# Designing a minibinder against a cyclophilin TM1367-like domain

The target was a bacterial cyclophilin TM1367-like domain-containing protein.

Target sequence: MGAPISVELGIIALSGKLNDTLAAKQLELQLPLDITMTRWGDEYYGTLLPPLGEISGEEREVLEVGEIAYWSPGDALCIFFGPTPASQGDEPRAASPVIPLGKVAGDWDALRSFGAKIGAHFSLRKGPVDLEA

Starting binder sequence: QYYYGDSVTVEVKGRKLVFPRLKTDNENKEETIKLLEKYMKEGKLSPEDFHSVFDEAIEKLSQ

Folding the sequences together gives this model.
């Protein structure tokens, strides 16, 4: 069972879970993090510093709305929420294969109205009382 | 793969990258991605420029 997370993109709040991959566990170890993300169609991506370590995992080109992924050529953390310039139809599609890290949900229509750059905060999701933190 | 019309050029950081024009939008996207990956392997394209060069190439190829 992957770690529950929150992602704040500007004023938009998303919540969901990381998956159980090695890459997702490496990301979890860096949380909380702040990252500036760049718009590419219905994708935001930003360079993760430091990058995830050497990791292997199944890669996909086609994602689901709300999927978070890692694009290793650019050390980028990505969030997909609709078609990108690489899409062949309506599917979220990465520019090249990415490692899926998890999935979040929120008000996608509100997010789609935002512009070229956005600040993002990724954190472990805590309830009203988090005695394990 | 066959070419369908004039190639396009995208200049990035003083270097000209050439992209062949294919018949369909999807073919152009697929071939452009392959070329961008090749250019990265050859050190001719930084990953930070990948998305902007893709956008410019596809815009030009769609005209």
């Amino acid at each position: 069972m992957g770690a529950p997370i929150s992602v704040e993109l500007g004023i938009i709040a998303l919540s969901g879970k990381l998956n159980d991959t090695l890459a997702a566990k490496q990301l979890e170890l860096q949380l909380p993090l702040d990252i500036t993300m760049t718009r590419w169609g219905d994708e935001y991506y930003g360079t993760l510093l430091p990058p995830l370590g050497e990791i292997s995992g199944e890669e996909r080109e086609v994602l689901e709305v709300g999927e978070i992924a890692y694009w290793s050529p650019g050390d980028a953390l990505c969030i997909f929420f609709g078609p990108t310039p690489a899409s062949q139809g309506d599917e979220p599609r990465a520019a090249s294969p990415v490692i899926p890290l998890g999935k979040v949900a929120g008000d996608w229509d509100a997010l789609r109205s935002f512009g070229a750059k956005i600040g993002a905060h990724f954190s472990l999701r805590k309830g009203p009382v988090d005695l394990e933190a | 793969q066959y070419y369908y019309g004039d190639s396009v050029t995208v200049e990035v950081k003083g270097r000209k990258l050439v992209f062949p024009r294919l018949k369909t939008d999807n073919e152009n996207k697929e071939e452009t991605i392959k070329l961008l990956e090749k250019y990265m392997k050859e050190g001719k394209l930084s990953p930070e420029d990948f998305h902007s060069v893709f956008d410019e190439a596809i815009e030009k190829l769609s005209q």

All structures and binding effects described here come from prediction rather than measurement.

## The binder's helices and the target's strands

The first mutant carried H51R, which on this prediction would make binding stronger. In the binder's helix 2, H51 had rested against the target's W40, Y45 and W71. Arginine exchanged W71 for A95 and formed a salt bridge with the target's E43. Its long stem and charged tip probably suited an aromatic patch bordered by an acid. This mutant became the baseline.

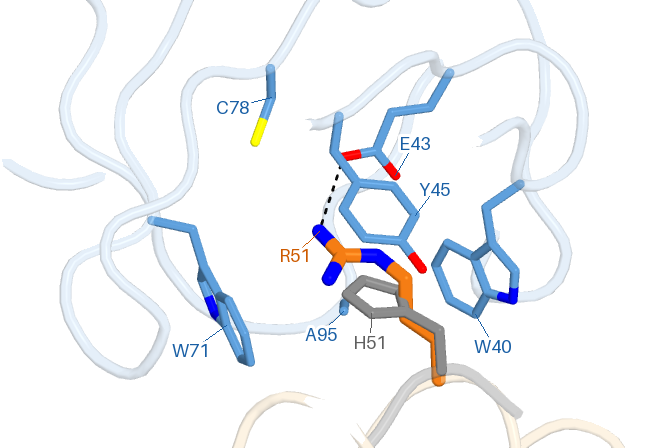
H51R, with the old side chain in gray, the new one in orange, and target residues including W40, E43 and Y45 in blue. Throughout, dashed lines are the polar contacts of just the one model drawn; some don't hold up in repeat predictions, and the text doesn't count them.

The D25E/L35T mutant was predicted to bind about as well as the baseline. Neither helix 1 position touched the target consistently, before or after, although binder E37 lost contact with target S96. Neither edit was kept.

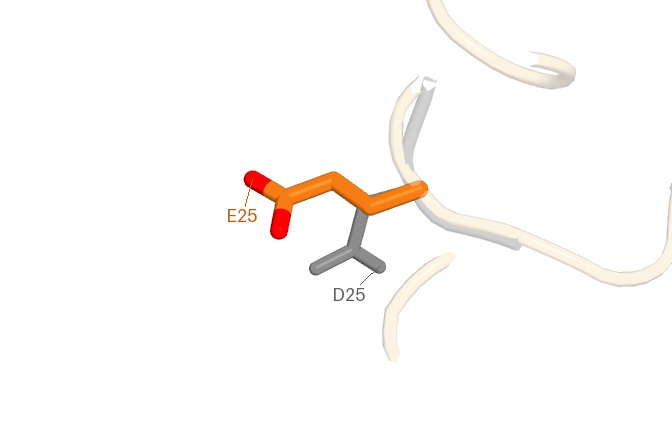
D25E, with no target residue near enough to be drawn.

For R51Q, the expected binding was far weaker than the baseline's. Glutamine stayed against the target's W40 and Y45 and hydrogen-bonded to Y45, but gave up A95 and the E43 salt bridge. Binder P47 and D55 also lost packing, while I33 and E37 gained contacts. A neutral amide seemed a poor substitute for the charge, and arginine stayed.

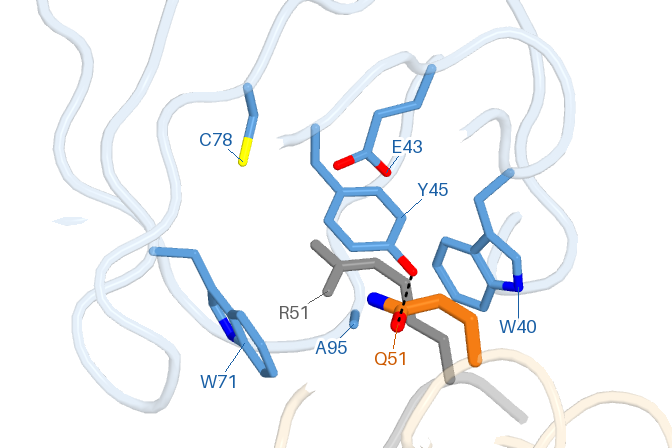
R51Q among target W40, E43, Y45 and A95.

Carrying R51P/F54H, the binder was modelled to bind far worse than the baseline. Proline touched the target's T38, W40 and Y45 but could not pair with E43, and it tends to distort helices. Also in helix 2, F54 had covered target W40, P85 and A86, whereas histidine reached only W40. The binder shifted, gaining some helix 1 contacts but losing those of its N26 and K29. Both edits were dropped.

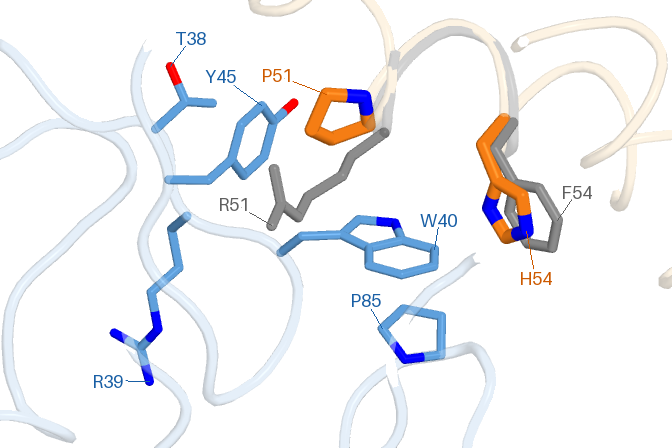
R51P/F54H near target T38, W40, Y45 and P85, with the old binder laid onto the new pose.

The E30M/D55A pair greatly hurt predicted binding. In helix 1, E30 had hydrogen-bonded to target Q88, which methionine only grazed. In helix 2, D55 had both leaned on and hydrogen-bonded to target W40, whereas alanine touched P85 instead. Either missing hydrogen bond could have mattered, and the baseline stood.

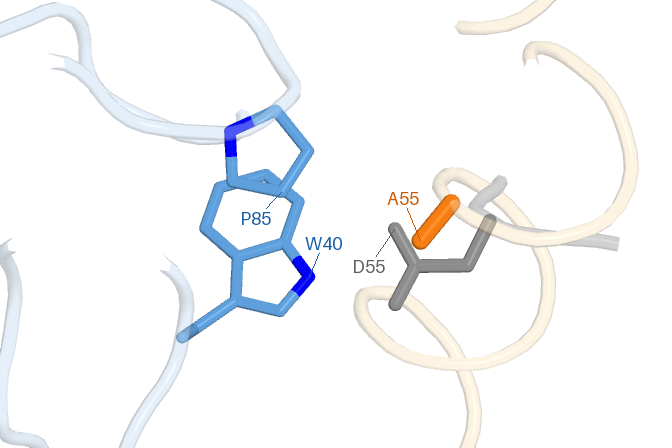
D55A beside target W40 and P85.

## The target's loops and W40

On the next prediction, D25E/I33L would strengthen binding. Binder position 25 still had no lasting target contact, and leucine at 33 in helix 1 brushed the target's A86 and A95 as lightly as isoleucine had. The contacts did not explain the gain. Leucine's greater preference for helices may have helped, but I33L was never tried alone. Both edits entered the baseline.

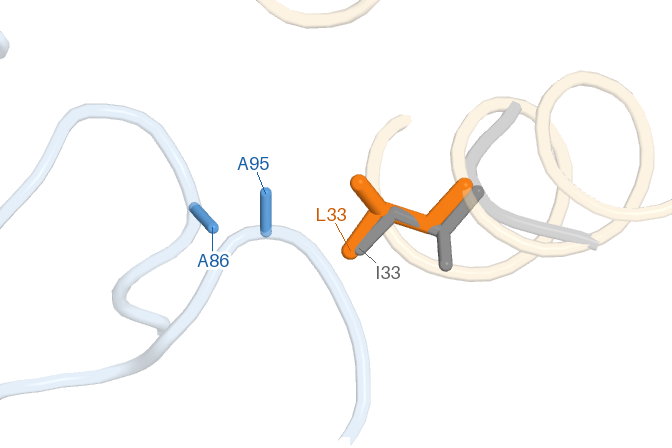
I33L near target A86 and A95.

The D55L mutant was expected to bind less tightly than the baseline. Leucine lay against the target's W40 and P85 but could not reproduce aspartate's hydrogen bond to W40. Extra nonpolar contact apparently did not repay that loss, so D55 was retained.

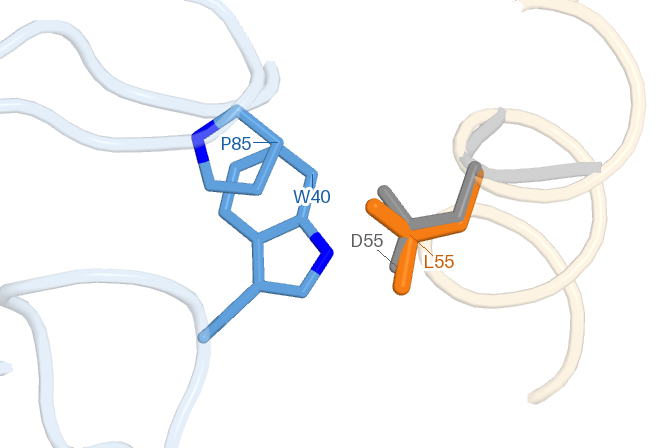
D55L next to target W40 and P85.

For E30K/M40L, computed binding was on par with the baseline's. Lysine lost E30's hydrogen bond and only skimmed target Q88. Binder M40, in helix 1, had nestled against target W71 and P73, which leucine hardly reached. Both contacts therefore looked dispensable, hinting that the earlier E30M/D55A loss owed more to position 55. The baseline was unchanged.

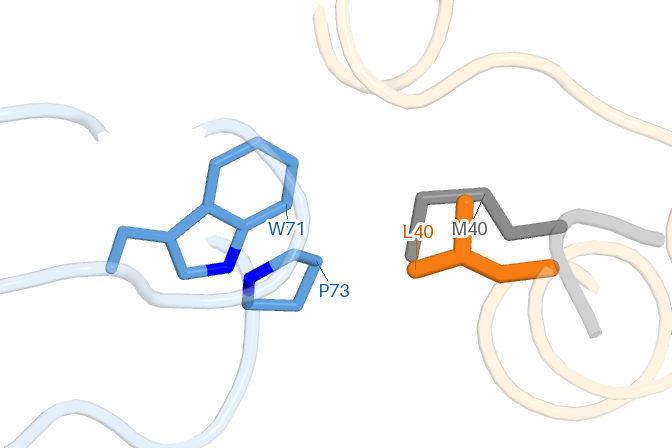
M40L alongside target W71 and P73.

With K29R/E37K in helix 1, the binder was predicted to bind worse than the baseline. K29 had hydrogen-bonded to the backbone of target P85 and S87, but arginine made only glancing contact there. Lysine at 37 stayed on target S96 and added a salt bridge to E61, while binder L33 settled against A86. The lost backbone bonds may have outweighed these gains, and the pair was discarded.

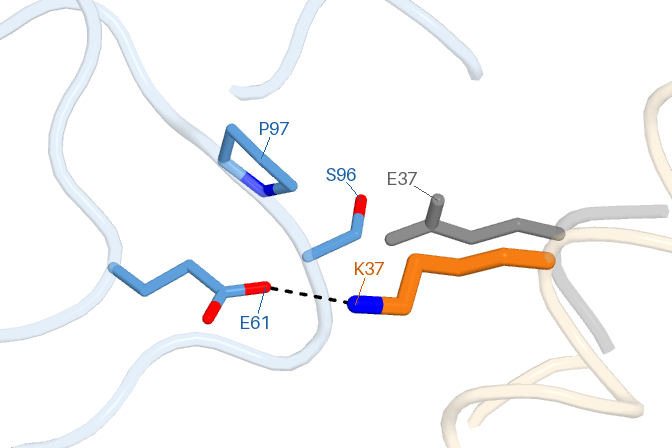
E37K with target E61, S96 and P97.

## Around the target's E43 and P85

The R51Q/F54I combination badly hurt predicted binding. The mutant could not be placed reliably on the target, so its contacts were unknown. It lacked both the charge that had paired with target E43 and the ring that had covered W40, P85 and A86. Because R51Q alone had been very damaging, isoleucine's share was unclear. Neither edit was kept.

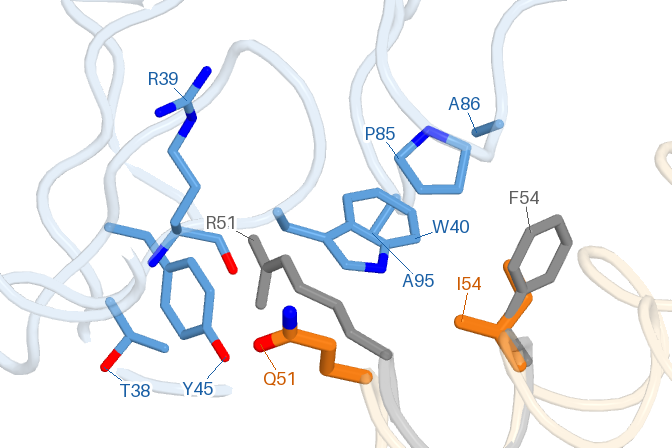
R51Q/F54I laid onto the earlier design's pose, near target W40, Y45, P85 and A86.

As modelled, K29Y/E37N would make binding much weaker. Tyrosine leaned on target P85 without lysine's backbone hydrogen bonds, and asparagine left S96 to bond with the backbone of A95. Binder L33 gained contact with A86, but N26 and E30 let go of target Q88, and R51 of A95. A looser hold on the P85–Q88 loop was a plausible cause, and the baseline remained.

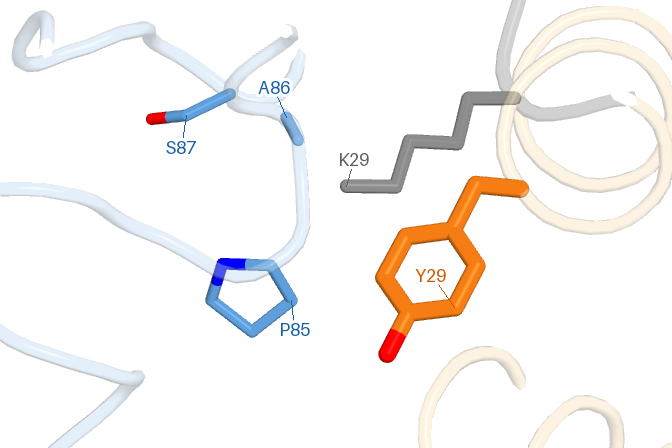
K29Y by target P85, A86 and S87.

The R51F/F54E mutant was expected to bind far less tightly than the baseline. No trustworthy binding arrangement emerged. Phenylalanine could not form a salt bridge with target E43, and glutamate put a charge where a ring had met nonpolar surface. Either might have been costly, and both were set aside.

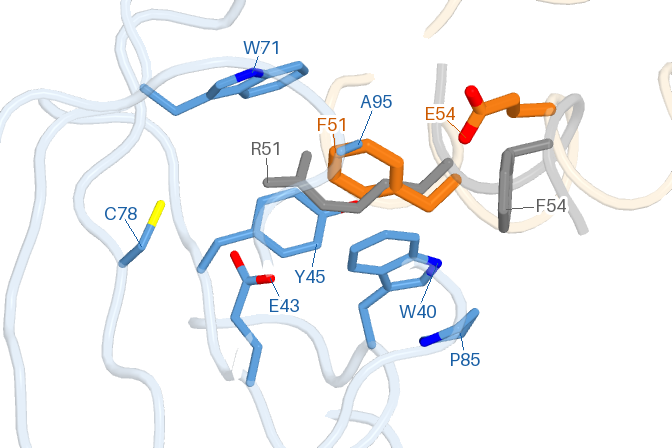
R51F/F54E with target W40, E43, Y45 and P85.

For R51Y, predicted binding was far weaker than the baseline's. Tyrosine kept the contacts with target W40, Y45 and A95, added W71 and hydrogen-bonded to E43, while binder L33 gained contact with A95. Even this well-packed ring with a polar tip could not replace arginine, which pointed to the charge itself as important. R51 stayed.

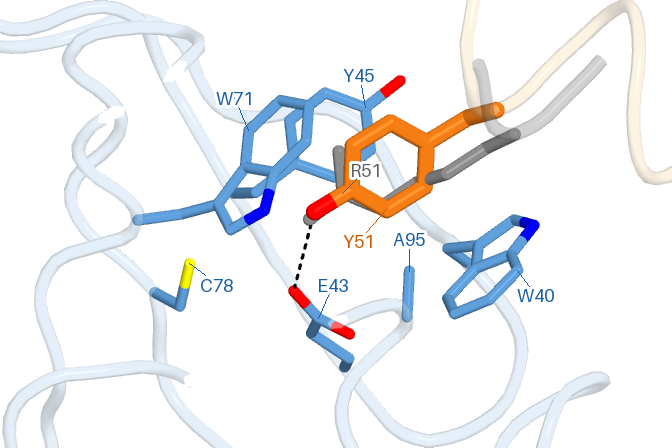
R51Y amid target W40, E43, Y45, W71 and A95.

Carrying L22Q/F54Y, the binder was computed to bind better than the baseline. Position 22, in a binder loop, made no regular target contact with either residue. Tyrosine preserved phenylalanine's fit against target W40, P85 and A86 and added a hydrogen bond to the P85 backbone, while binder K29 lost its own bond there. The new hydroxyl was the likelier source of the gain, though the edits were not separated. This mutant became the baseline.

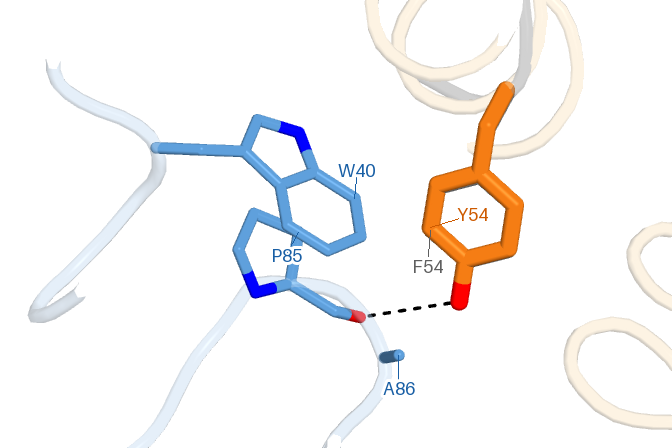
F54Y against target W40, P85 and A86.

## Around the target's W71 and W40

On its own, M40L neither helped nor hurt predicted binding. Methionine had touched target W71 and P73, and leucine kept only P73. As with E30K/M40L, this position seemed to tolerate a shorter nonpolar side chain. The baseline kept methionine.

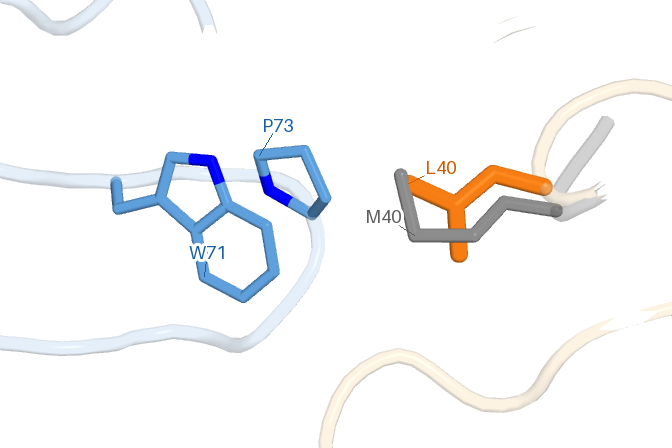
M40L near target W71 and P73.

By prediction, R51F/D55E would weaken binding greatly. Glutamate preserved aspartate's hydrogen bond to target W40 and also rested against it. Phenylalanine contacted the target's W40, Y45, W71 and A95 but lost the E43 salt bridge. That loss was the likelier cause, given the other replacements of R51, although D55E was not tested alone. Both edits were dropped.

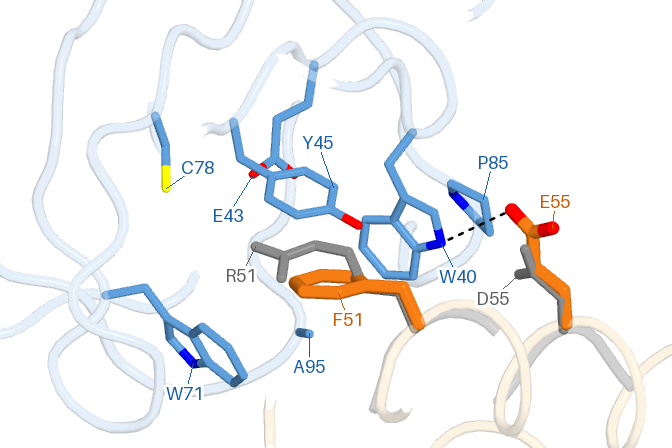
R51F/D55E with target W40, E43, Y45, W71 and P85.

The Y54R mutant was expected to bind far less tightly than the baseline, and its position on the target was uncertain. The edit removed the ring that had covered target W40, P85 and A86, along with its hydroxyl bond to the P85 backbone. A flexible, charged side chain probably suited this largely nonpolar patch poorly. Tyrosine was retained.

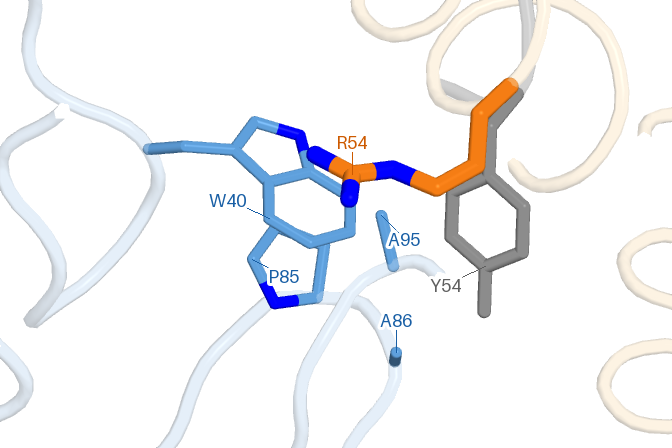
Y54R laid onto the earlier design's pose, beside target W40, P85, A86 and A95.

## The interface as a whole

The best design overall carried L22Q/D25E/I33L/H51R/F54Y. It was predicted to bind far better than the starting binder, with a confidently modelled interface.

Final binder sequence: QYYYGDSVTVEVKGRKLVFPRQKTENENKEETLKLLEKYMKEGKLSPEDFRSVYDEAIEKLSQ

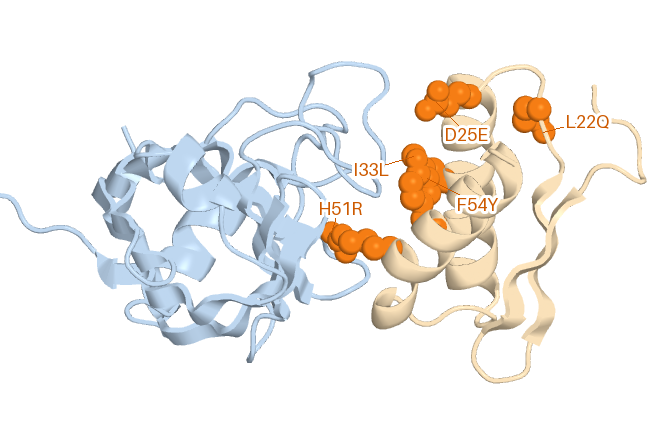
The final complex, with the target in pale blue, the binder in pale orange, and side chains that differ from the start as orange spheres.

The predictions favored an interface centred on helix 2. Binder position 51 did best with arginine, lying across target W40 and Y45 and pairing with E43. Position 54 favored a large aromatic ring over target W40, P85 and A86, with tyrosine also bonding to the backbone. Position 55 favored aspartate's hydrogen bond to W40. Binder P47 and F50 added nonpolar contact around target W71, but were never varied.

In helix 1, the predictions favored keeping K29 near the target's S87 backbone, with E37 by S96, though these two were only changed together. L33 beside target A95 was part of a favorable pair. Position 40 accepted methionine or leucine, and E30's bond to target Q88 appeared optional.

The edits to avoid, on these predictions, were uncharged residues at binder position 51, charged ones at 54 and nonpolar ones at 55. Extra packing did not appear to compensate for losing the salt bridge to target E43 or the hydrogen bond to W40.